# Exploring an antibody interface with a nuclear transport factor 2 family protein

The target is a nuclear transport factor 2 family protein from Bacillota.

Target sequence: MSNSSVAESFSTGHFDKCNAYLDQDIEWHIVGDTTLKGYEEVANYCTQVSHYFETVTTQFEIHDTIKSVHQIVVIGTGYFYKEDIQINKIDACDIYTFREDKIIKIQSYCIENK

Starting antibody Fv, with VH and VL each numbered sequentially: VH: QVQLVQSGAEVKKPGSSVKVSCKASGYTFTSGRISWVRQAPGQGLEYLGIIRPLNGETNYNEKFKGRVTITADKSTSTAYMELSSLRSEDTAVYYCARLYKLRFEPLYGIDVWGQGTMVTVSS VL: DVVMTQSPLSLPVTLGQPASISCRSSQSRLSGNNISFLYWFQQRPGQSPRRLIYEDSARFSGVPDRFSGSGSGTDFTLKISRVEAEDVGVYYCMQNSENPRTFGQGTKLEIK

A model of the two together, with the target as the first chain:
């Protein structure tokens, strides 16, 4: 997969496609929330999110993907429904830093609009 | 590996105060919230209040107005609940509990409980 | 305050048989722009409560699949498909829509 495809898959919650591309020393900074350090913490968090996604209906829209030499920025919106009622809406900017084909850092900015 | 470890049991006289500690580990203390819940012997669960450690914001059950104070110390990752003007009916196990949510979840929910602290109020 | 009403309060069950616990809220969990979710907790004898179900029907990690939650509006149910000896304890529902957060009275599950 291209680095853009990996980033977009991660931002839209398709974590099973991304595991091979996570660096062992990866850091995920969820700004204003938490920082996850290392492959195991990031992978465990992704597993928890996947489990949550099984309980709701999700719709993701990517608005833009900006590429640079070592970084990819994914800008999008996630919509979350339970019993056909929107229960959450998140506007997000996820910044991925790559070393070759491995993600070494993710920085996520989120705005929640229910 | 998320843990909440509470201070030990206390025996108090009516009219005094008690302060129970709740030490958090295994997560970023400021990313969640800490609530306090009590259980009198043979009774159900009763909510006391909540604190957001990030900014110190609290909200209390009005039933306990003026008697409960919840604080947090970010440097030690520890929350505290103080209950004043103790009465015999305040005899209970006091629990702290973490409220947490994942990035995409809309609301915080209780996911981890402390082991409980027995507070006995007797003359 | 939102009142959470559980039934039954006492539930003797034969091992291997199903059990069902009802929880009713005095207010709808989806009133206005406030979204509320129902939670279920299990308290085994002598232990602190532990999480079972969040957001009406989702199981926490490590919760056996014989536990299931369902319901909508004001009526919610916790089911145990086949009761085991380790399921003895008190089960509580909790609403998260309004302050103060409130719990049902508890349902004591016992093996008869």
């Amino acid at each position: 997969m291209s680095n853009s495809s990996v980033a977009e898959s991660f931002s839209t919650g398709h974590f099973d496609k991304c595991n091979a591309y996570l660096d062992q020393d990866i850091e995920w900074h969820i700004v204003g929330d938490t920082t996850l350090k290392g492959y195991e913490e990031v992978a465990n968090y992704c597993t928890q999110v996947s489990h949550y996604f099984e309980t709701v209906t999700t719709q993701f829209e990517i608005h833009d993907t900006i590429k640079s030499v070592h970084q990819i920025v994914v800008i999008g919106t996630g919509y979350f429904y339970k019993e056909d009622i929107q229960i959450n809406k998140i506007d997000a900017c996820d910044i991925y830093t790559f070393r070759e084909d491995k993600i070494i850092k993710i920085q996520s900015y989120c705005i929640e609009n229910k | 590996q998320v843990q909440l470890v509470q201070s030990g049991a206390e025996v108090k006289k009516p009219g005094s105060s008690v302060k129970v500690s709740c030490k958090a580990s295994g997560y970023t203390f400021t990313s969640g919230r800490i609530s306090w819940v009590r259980q009198a012997p043979g009774q159900g669960l009763e909510y006391l209040g909540i604190i957001r450690p990030l900014n110190g914001e609290t909200n209390y059950n009005e039933k306990f107005k003026g008697r409960v104070t919840i604080t947090a110390d970010k440097s030690t990752s520890t929350a505290y609940m103080e209950l004043s003007s103790l009465r015999s009916e305040d005899t209970a196990v006091y629990y702290c509990a973490r409220l947490y949510k994942l990035r995409f979840e809309p609301l915080y929910g209780i996911d981890v409980w402390g082991q409980g602290t027995m507070v006995t109020v007797s003359s | 305050d939102v009142v959470m009403t559980q039934s039954p309060l006492s539930l003797p069950v034969t091992l291997g048989q199903p059990a069902s616990i009802s929880c009713r809220s005095s207010q709808s969990r989806l009133s206005g722009n406030n979204i509320s979710f129902l939670y279920w907790f299990q308290q085994r004898p002598g232990q602190s409560p532990r999480r079972l179900i969040y957001e009406d029907s989702a199981r926490f990690s490590g919760v056996p699949d014989r536990f299931s939650g369902s319901g909508s509006g004001t009526d919610f149910t916790l089911k145990i498909s086949r009761v085991e000896a380790e399921d003895v304890g008190v089960y509580y529902c909790m609403q998260n829509s309004e302050n103060p957060r409130t719990f049902g009275q508890g349902t004591k599950l016992e093996i008869k």

Nothing here is measured in a lab: the structures are predicted, and each effect is judged from the computed interface.

## 1. VL A58->F

The predicted effect of VL A58->F on binding is detrimental. This CDR-L2 alanine has no consistent target contact. Phenylalanine reaches target K82 and VH R103 gains packing against target Y45, but the backbone hydrogen bond between VL E55 and target K82 disappears, perhaps a poor exchange. The starting design remains the template, the running best on which each variant is built.

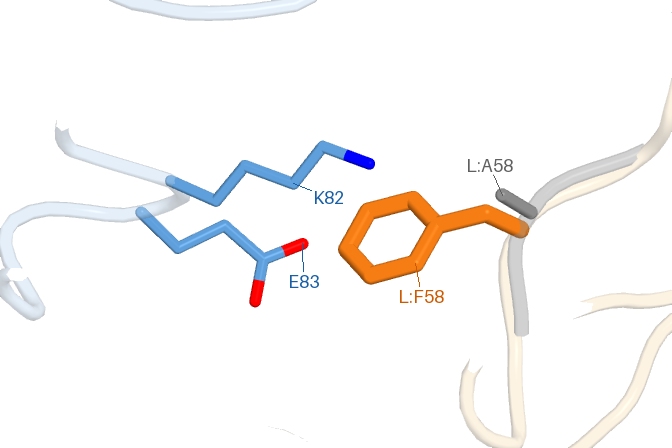
VL A58->F near target K82 and E83, with the old binder overlaid on the new pose, the old side chain gray, the new one orange and target residues blue. Here and below, any dashes link polar atoms that lie close in one sampled model; the description keeps to bonds found in a majority of the models.

## 2. VH E105->Q

Consider VH E105->Q, which is predicted to improve binding. Both side chains rest against target Y52 from CDR-H3. Around them, VL Y54 gains contact with that tyrosine while VH F104 loses it. Glutamine keeps glutamate's shape without its charge, which may suit an aromatic neighbor better. This variant becomes the template.

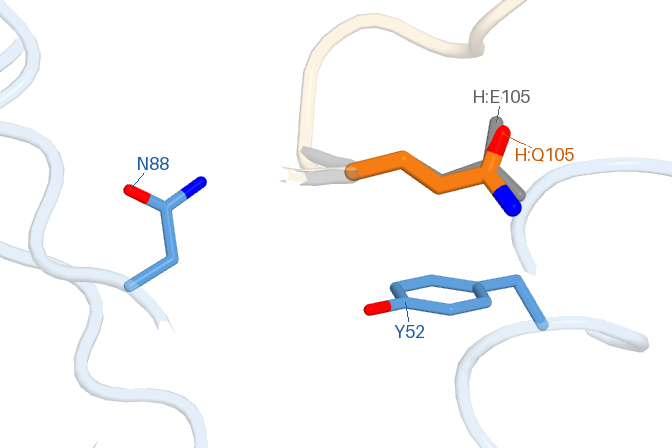
VH E105->Q beside target Y52 and N88.

## 3. VH P106->Y

With VH P106->Y in place, the antibody is expected to bind far more loosely. The CDR-H3 proline lies against target N88 and shares a backbone hydrogen bond with target K114. With tyrosine, the complex cannot be modelled reliably. The loop may depend on proline's compact, rigid ring, and the template keeps it.

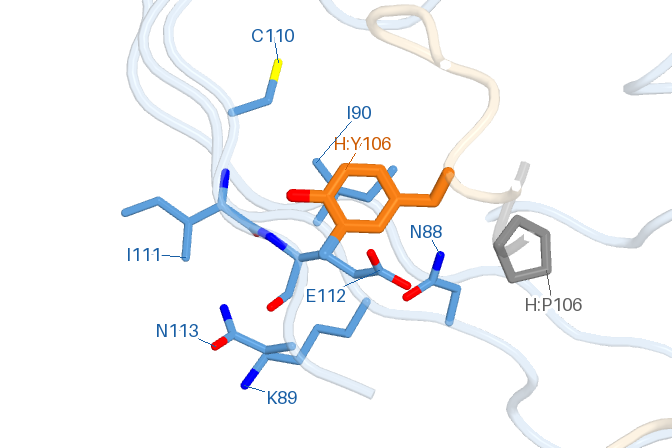
VH P106->Y with target N88, I90, C110 and E112.

## 4. VH Q105->P

As I read the prediction, VH Q105->P is a large loss for binding. Glutamine touches target Y52, while proline also meets target F80, N88 and I90. However, the pose moves: VH F104 leaves target F80 for F15 and W28, and VH L102 loses target Q48 and V49. Proline's restricted backbone probably reshapes the loop at its neighbors' expense, so glutamine stays.

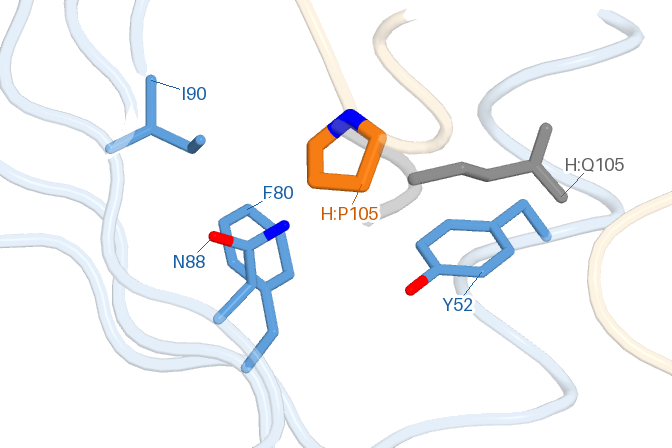
VH Q105->P among target Y52, F80, N88 and I90.

## 5. VH F104->N

The computed effect of VH F104->N on binding is strongly detrimental. This CDR-H3 phenylalanine nestles among target V49, F53, F80 and I90, with a backbone hydrogen bond to target N88. The asparagine variant has no trustworthy placement. A small polar amide is presumably a poor substitute in such hydrophobic surroundings, and the replacement is dropped.

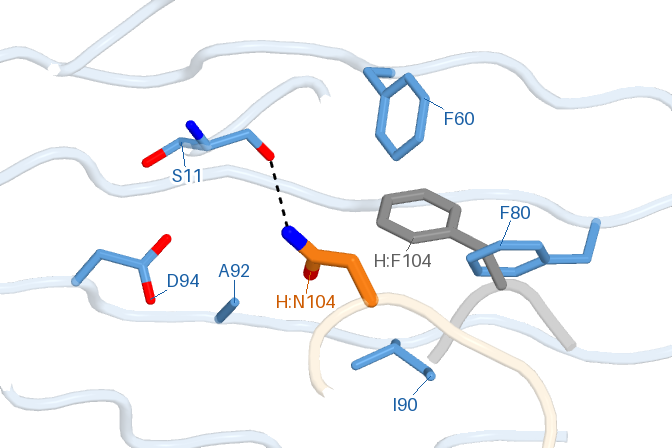
VH F104->N near target F60, F80 and I90, with the old binder overlaid on the new pose.

## 6. VH K101->L

Take VH K101->L, which greatly worsens predicted binding. The CDR-H3 lysine forms a salt bridge with target E112. Uncharged leucine instead leans on target I90, C110, I111 and E112 in a shifted pose. New contacts appear around target V31 and G32, but VH L102 loses target Y45, Q48 and V49. The salt bridge may help hold the loop in register, and lysine is retained.

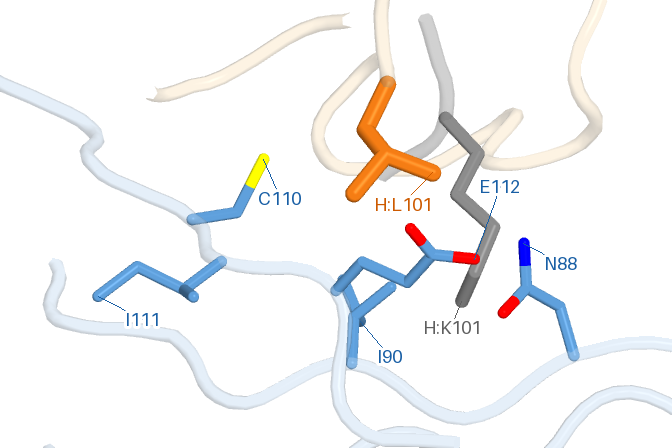
VH K101->L near target I90, C110 and E112, with the old binder overlaid on the new pose.

## 7. VH Q105->F

Once VH Q105->F is introduced, the antibody is predicted to hold the target much more loosely. Glutamine sits against target Y52, where an aromatic partner might seem natural, yet phenylalanine leaves the binding geometry uncertain. Together with the proline result, this suggests a preference for a flexible polar residue. The template is unchanged.

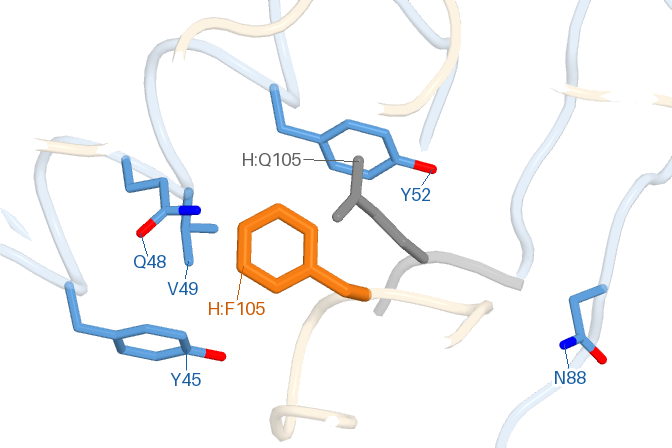
VH Q105->F with target Y45, Q48, V49 and Y52.

## 8. VH T28->Y

The way I see it, VH T28->Y is a non-event for predicted binding. The CDR-H1 threonine only grazes target T34, whereas tyrosine lies against target T35 and K37. The extra packing brings no clear benefit, possibly because it is peripheral, so threonine stays.

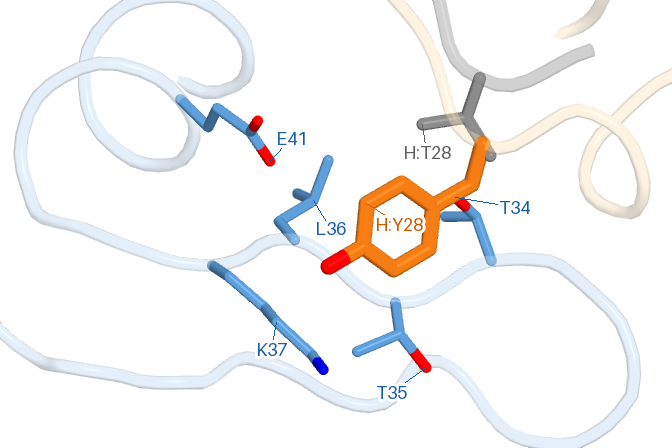
VH T28->Y beside target T34, T35 and K37.

## 9. VH P106->W

The modelled effect of VH P106->W on binding is severely detrimental. Where proline engages target N88 and K114, tryptophan yields no dependable arrangement of the complex. This echoes tyrosine, though neither variant separates the cost of added bulk from that of lost rigidity. Proline remains.

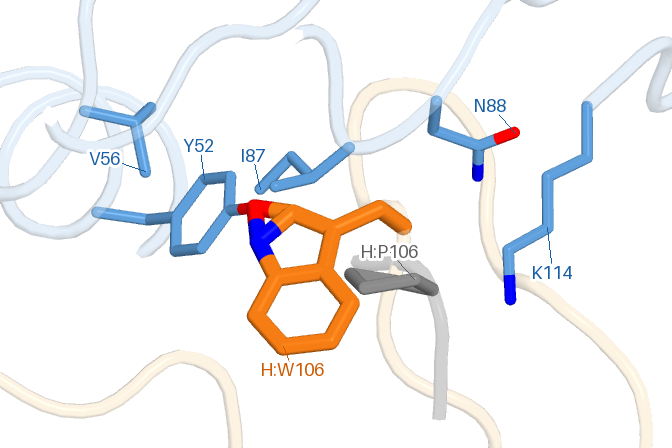
VH P106->W with target I87, N88 and K114.

## 10. VL A58->L

Consider VL A58->L, which is expected to improve binding. In the current template, alanine touches target T55, and leucine extends that contact to target Y52. VL E98 also gains a salt bridge with target K114, while VL Y54 loses target Y52 and VL E55 loses its backbone hydrogen bond with target K82.

Phenylalanine costs that same bond, so its loss alone cannot explain variant 1. Leucine may simply fit the target helix better, although the templates differ too. This replacement is carried forward.

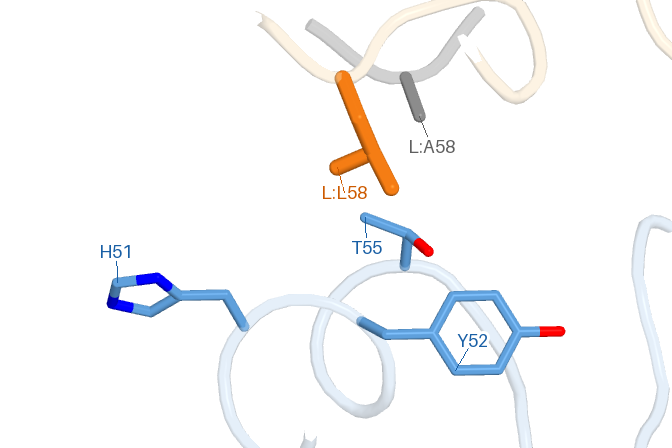
VL A58->L beside target H51, Y52 and T55.

## 11. VH R103->L

With VH R103->L, the antibody is computed to bind far more loosely. This CDR-H3 arginine makes a salt bridge with target D94 and a hydrogen bond to target S108, and leucine can form neither. It preserves the packing with target C110 and backbone hydrogen bond with target Y45, and adds target I30, but that apparently does not compensate. VL L58 also loses target Y52, and VL E98 its bridge to target K114. Arginine stays.

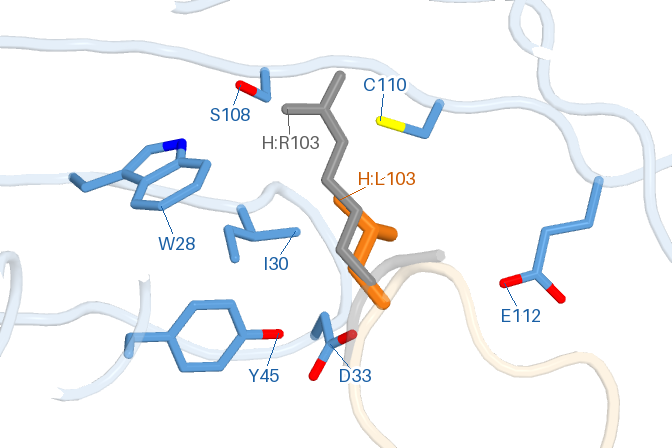
VH R103->L among target I30, Y45, S108 and C110.

## 12. VH Y100->K

To my eye, VH Y100->K is a major loss for modelled binding. The CDR-H3 tyrosine merely brushes target Y45, lysine finds no lasting partner, and VH P106 loses packing against target K114. These small changes do not explain so large an effect. Tyrosine, which the template keeps, may support the loop's shape.

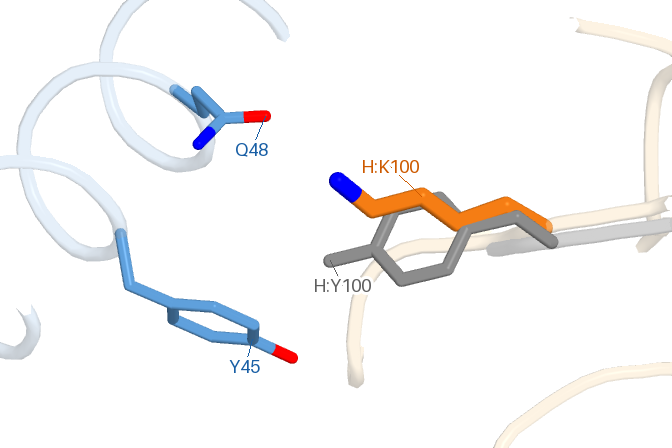
VH Y100->K near target Y45 and Q48.

## 13. VL F60->D

The predicted effect of VL F60->D on binding is favorable. Neither residue at this CDR-L2 position consistently touches the target. Elsewhere, VL R29 gains contact with target E83 and VL L58 with target H51, while the salt bridge from VL E98 to target K114 disappears. The benefit seems indirect, and the contacts leave its cause open. This variant becomes the template.

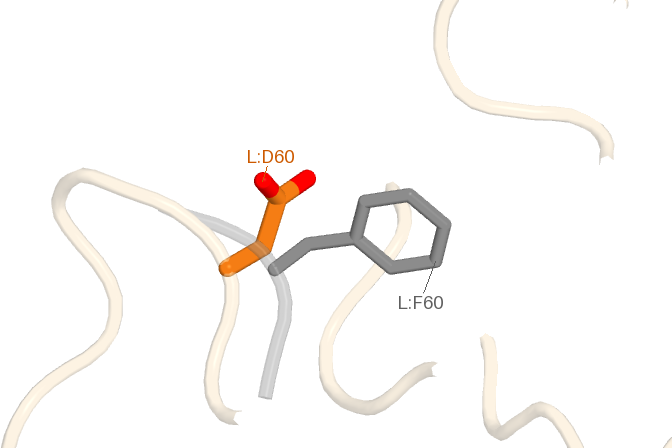
VL F60->D, with no target residue near enough to show.

## 14. VH R103->L on the updated template

Now take VH R103->L again, which worsens predicted binding. Leucine once more gives up the salt bridge with target D94, picks up target I30 and retains target C110 and Y45. This time VL R29 loses its packing and salt bridge with target E83, and VL L30 loses target I85. A penalty in both backgrounds suggests that arginine's charge pairing matters, and the template stands.

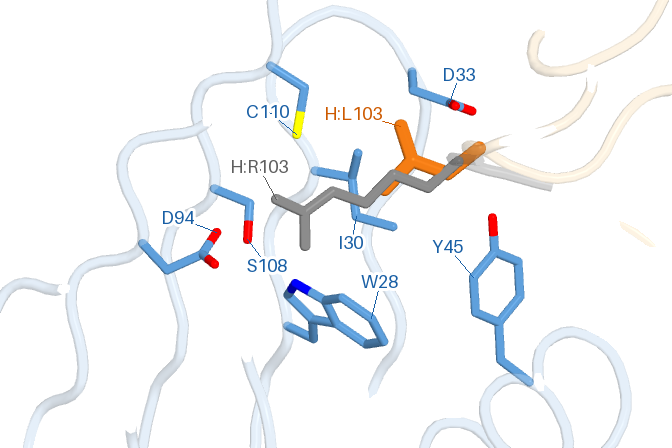
VH R103->L among target I30, Y45, D94 and C110.

## 15. VL N33->D

After VL N33->D, the antibody is expected to bind about as before. Neither asparagine nor aspartate maintains a target contact from this CDR-L1 position, so the added charge probably has little to act on. The replacement is not kept.

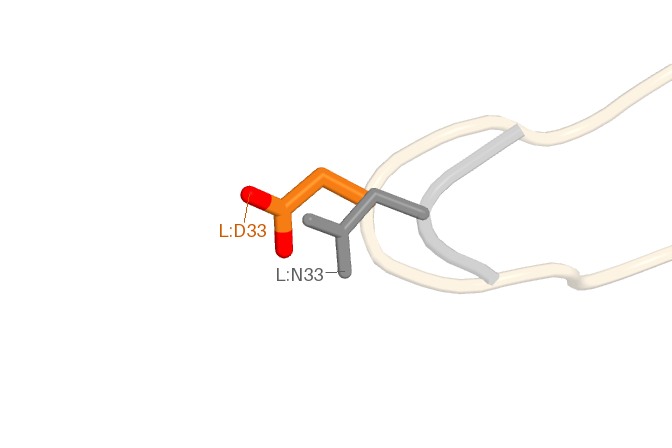
VL N33->D, with no target residue in drawing range.

## 16. VH L107->G

I read VH L107->G as a large loss for predicted binding. The CDR-H3 leucine only skims target K114, and glycine makes no stable contact. Neighboring VH P106 loses both its packing and backbone hydrogen bond with target K114, and VL R29 loses packing with target E83, although VL E55 gains a hydrogen bond to target Y52. Glycine may make the loop too flexible, and leucine stays.

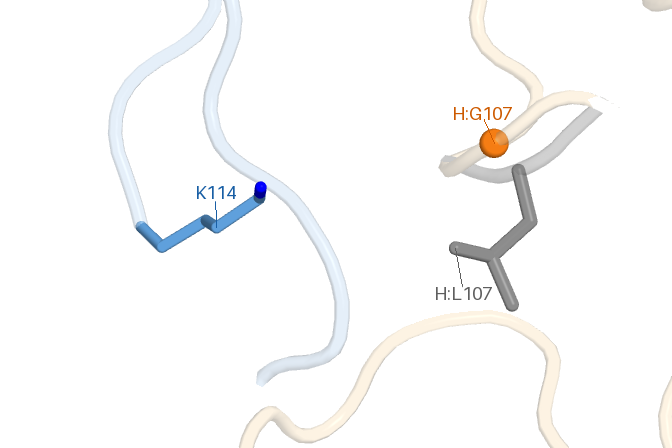
VH L107->G beside target K114.

## What this target wants from a binder

The best design in the series carries VH E105->Q + VL A58->L + VL F60->D, and its predicted binding is far better than that of the start.

Final sequence: VH: QVQLVQSGAEVKKPGSSVKVSCKASGYTFTSGRISWVRQAPGQGLEYLGIIRPLNGETNYNEKFKGRVTITADKSTSTAYMELSSLRSEDTAVYYCARLYKLRFQPLYGIDVWGQGTMVTVSS VL: DVVMTQSPLSLPVTLGQPASISCRSSQSRLSGNNISFLYWFQQRPGQSPRRLIYEDSLRDSGVPDRFSGSGSGTDFTLKISRVEAEDVGVYYCMQNSENPRTFGQGTKLEIK

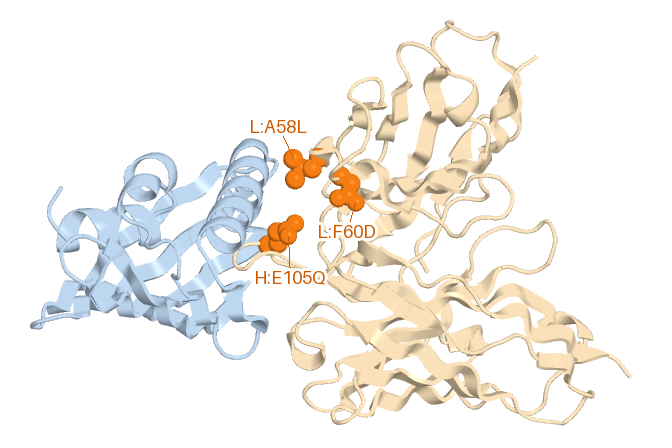
The whole final complex, with the target pale blue, the binder pale orange and side chains that differ from the start as orange spheres.

The predictions favor an interface centered on CDR-H3, with positive charges at VH K101 and R103 facing target E112 and D94. Hydrophobic packing comes from VH L102 against target Y45, Q48 and V49, and from aromatic VH F104 among target V49, F53, F80 and I90. Neutral, polar glutamine fares best of the residues tried at VH 105, beside target Y52, and proline is preferred at VH 106, against target N88 and K114.

Around that center, they favor aliphatic leucine at VL 58, against target H51, Y52 and T55, and aspartate over phenylalanine at VL 60. Other modelled contacts go untested: VL I35 and F37 cover target I87, VL R29 and D56 form salt bridges with target E83 and K82 respectively, and VH S31 meets target D33 and T34.

The predictions argue against trading the CDR-H3 salt bridges for hydrophobic contact, making VH 104 small and polar, putting proline at VH 105, or placing large aromatics at VH 105 or 106. They also favor preserving VH Y100 and L107, which hardly reach the target but may support the loop that does.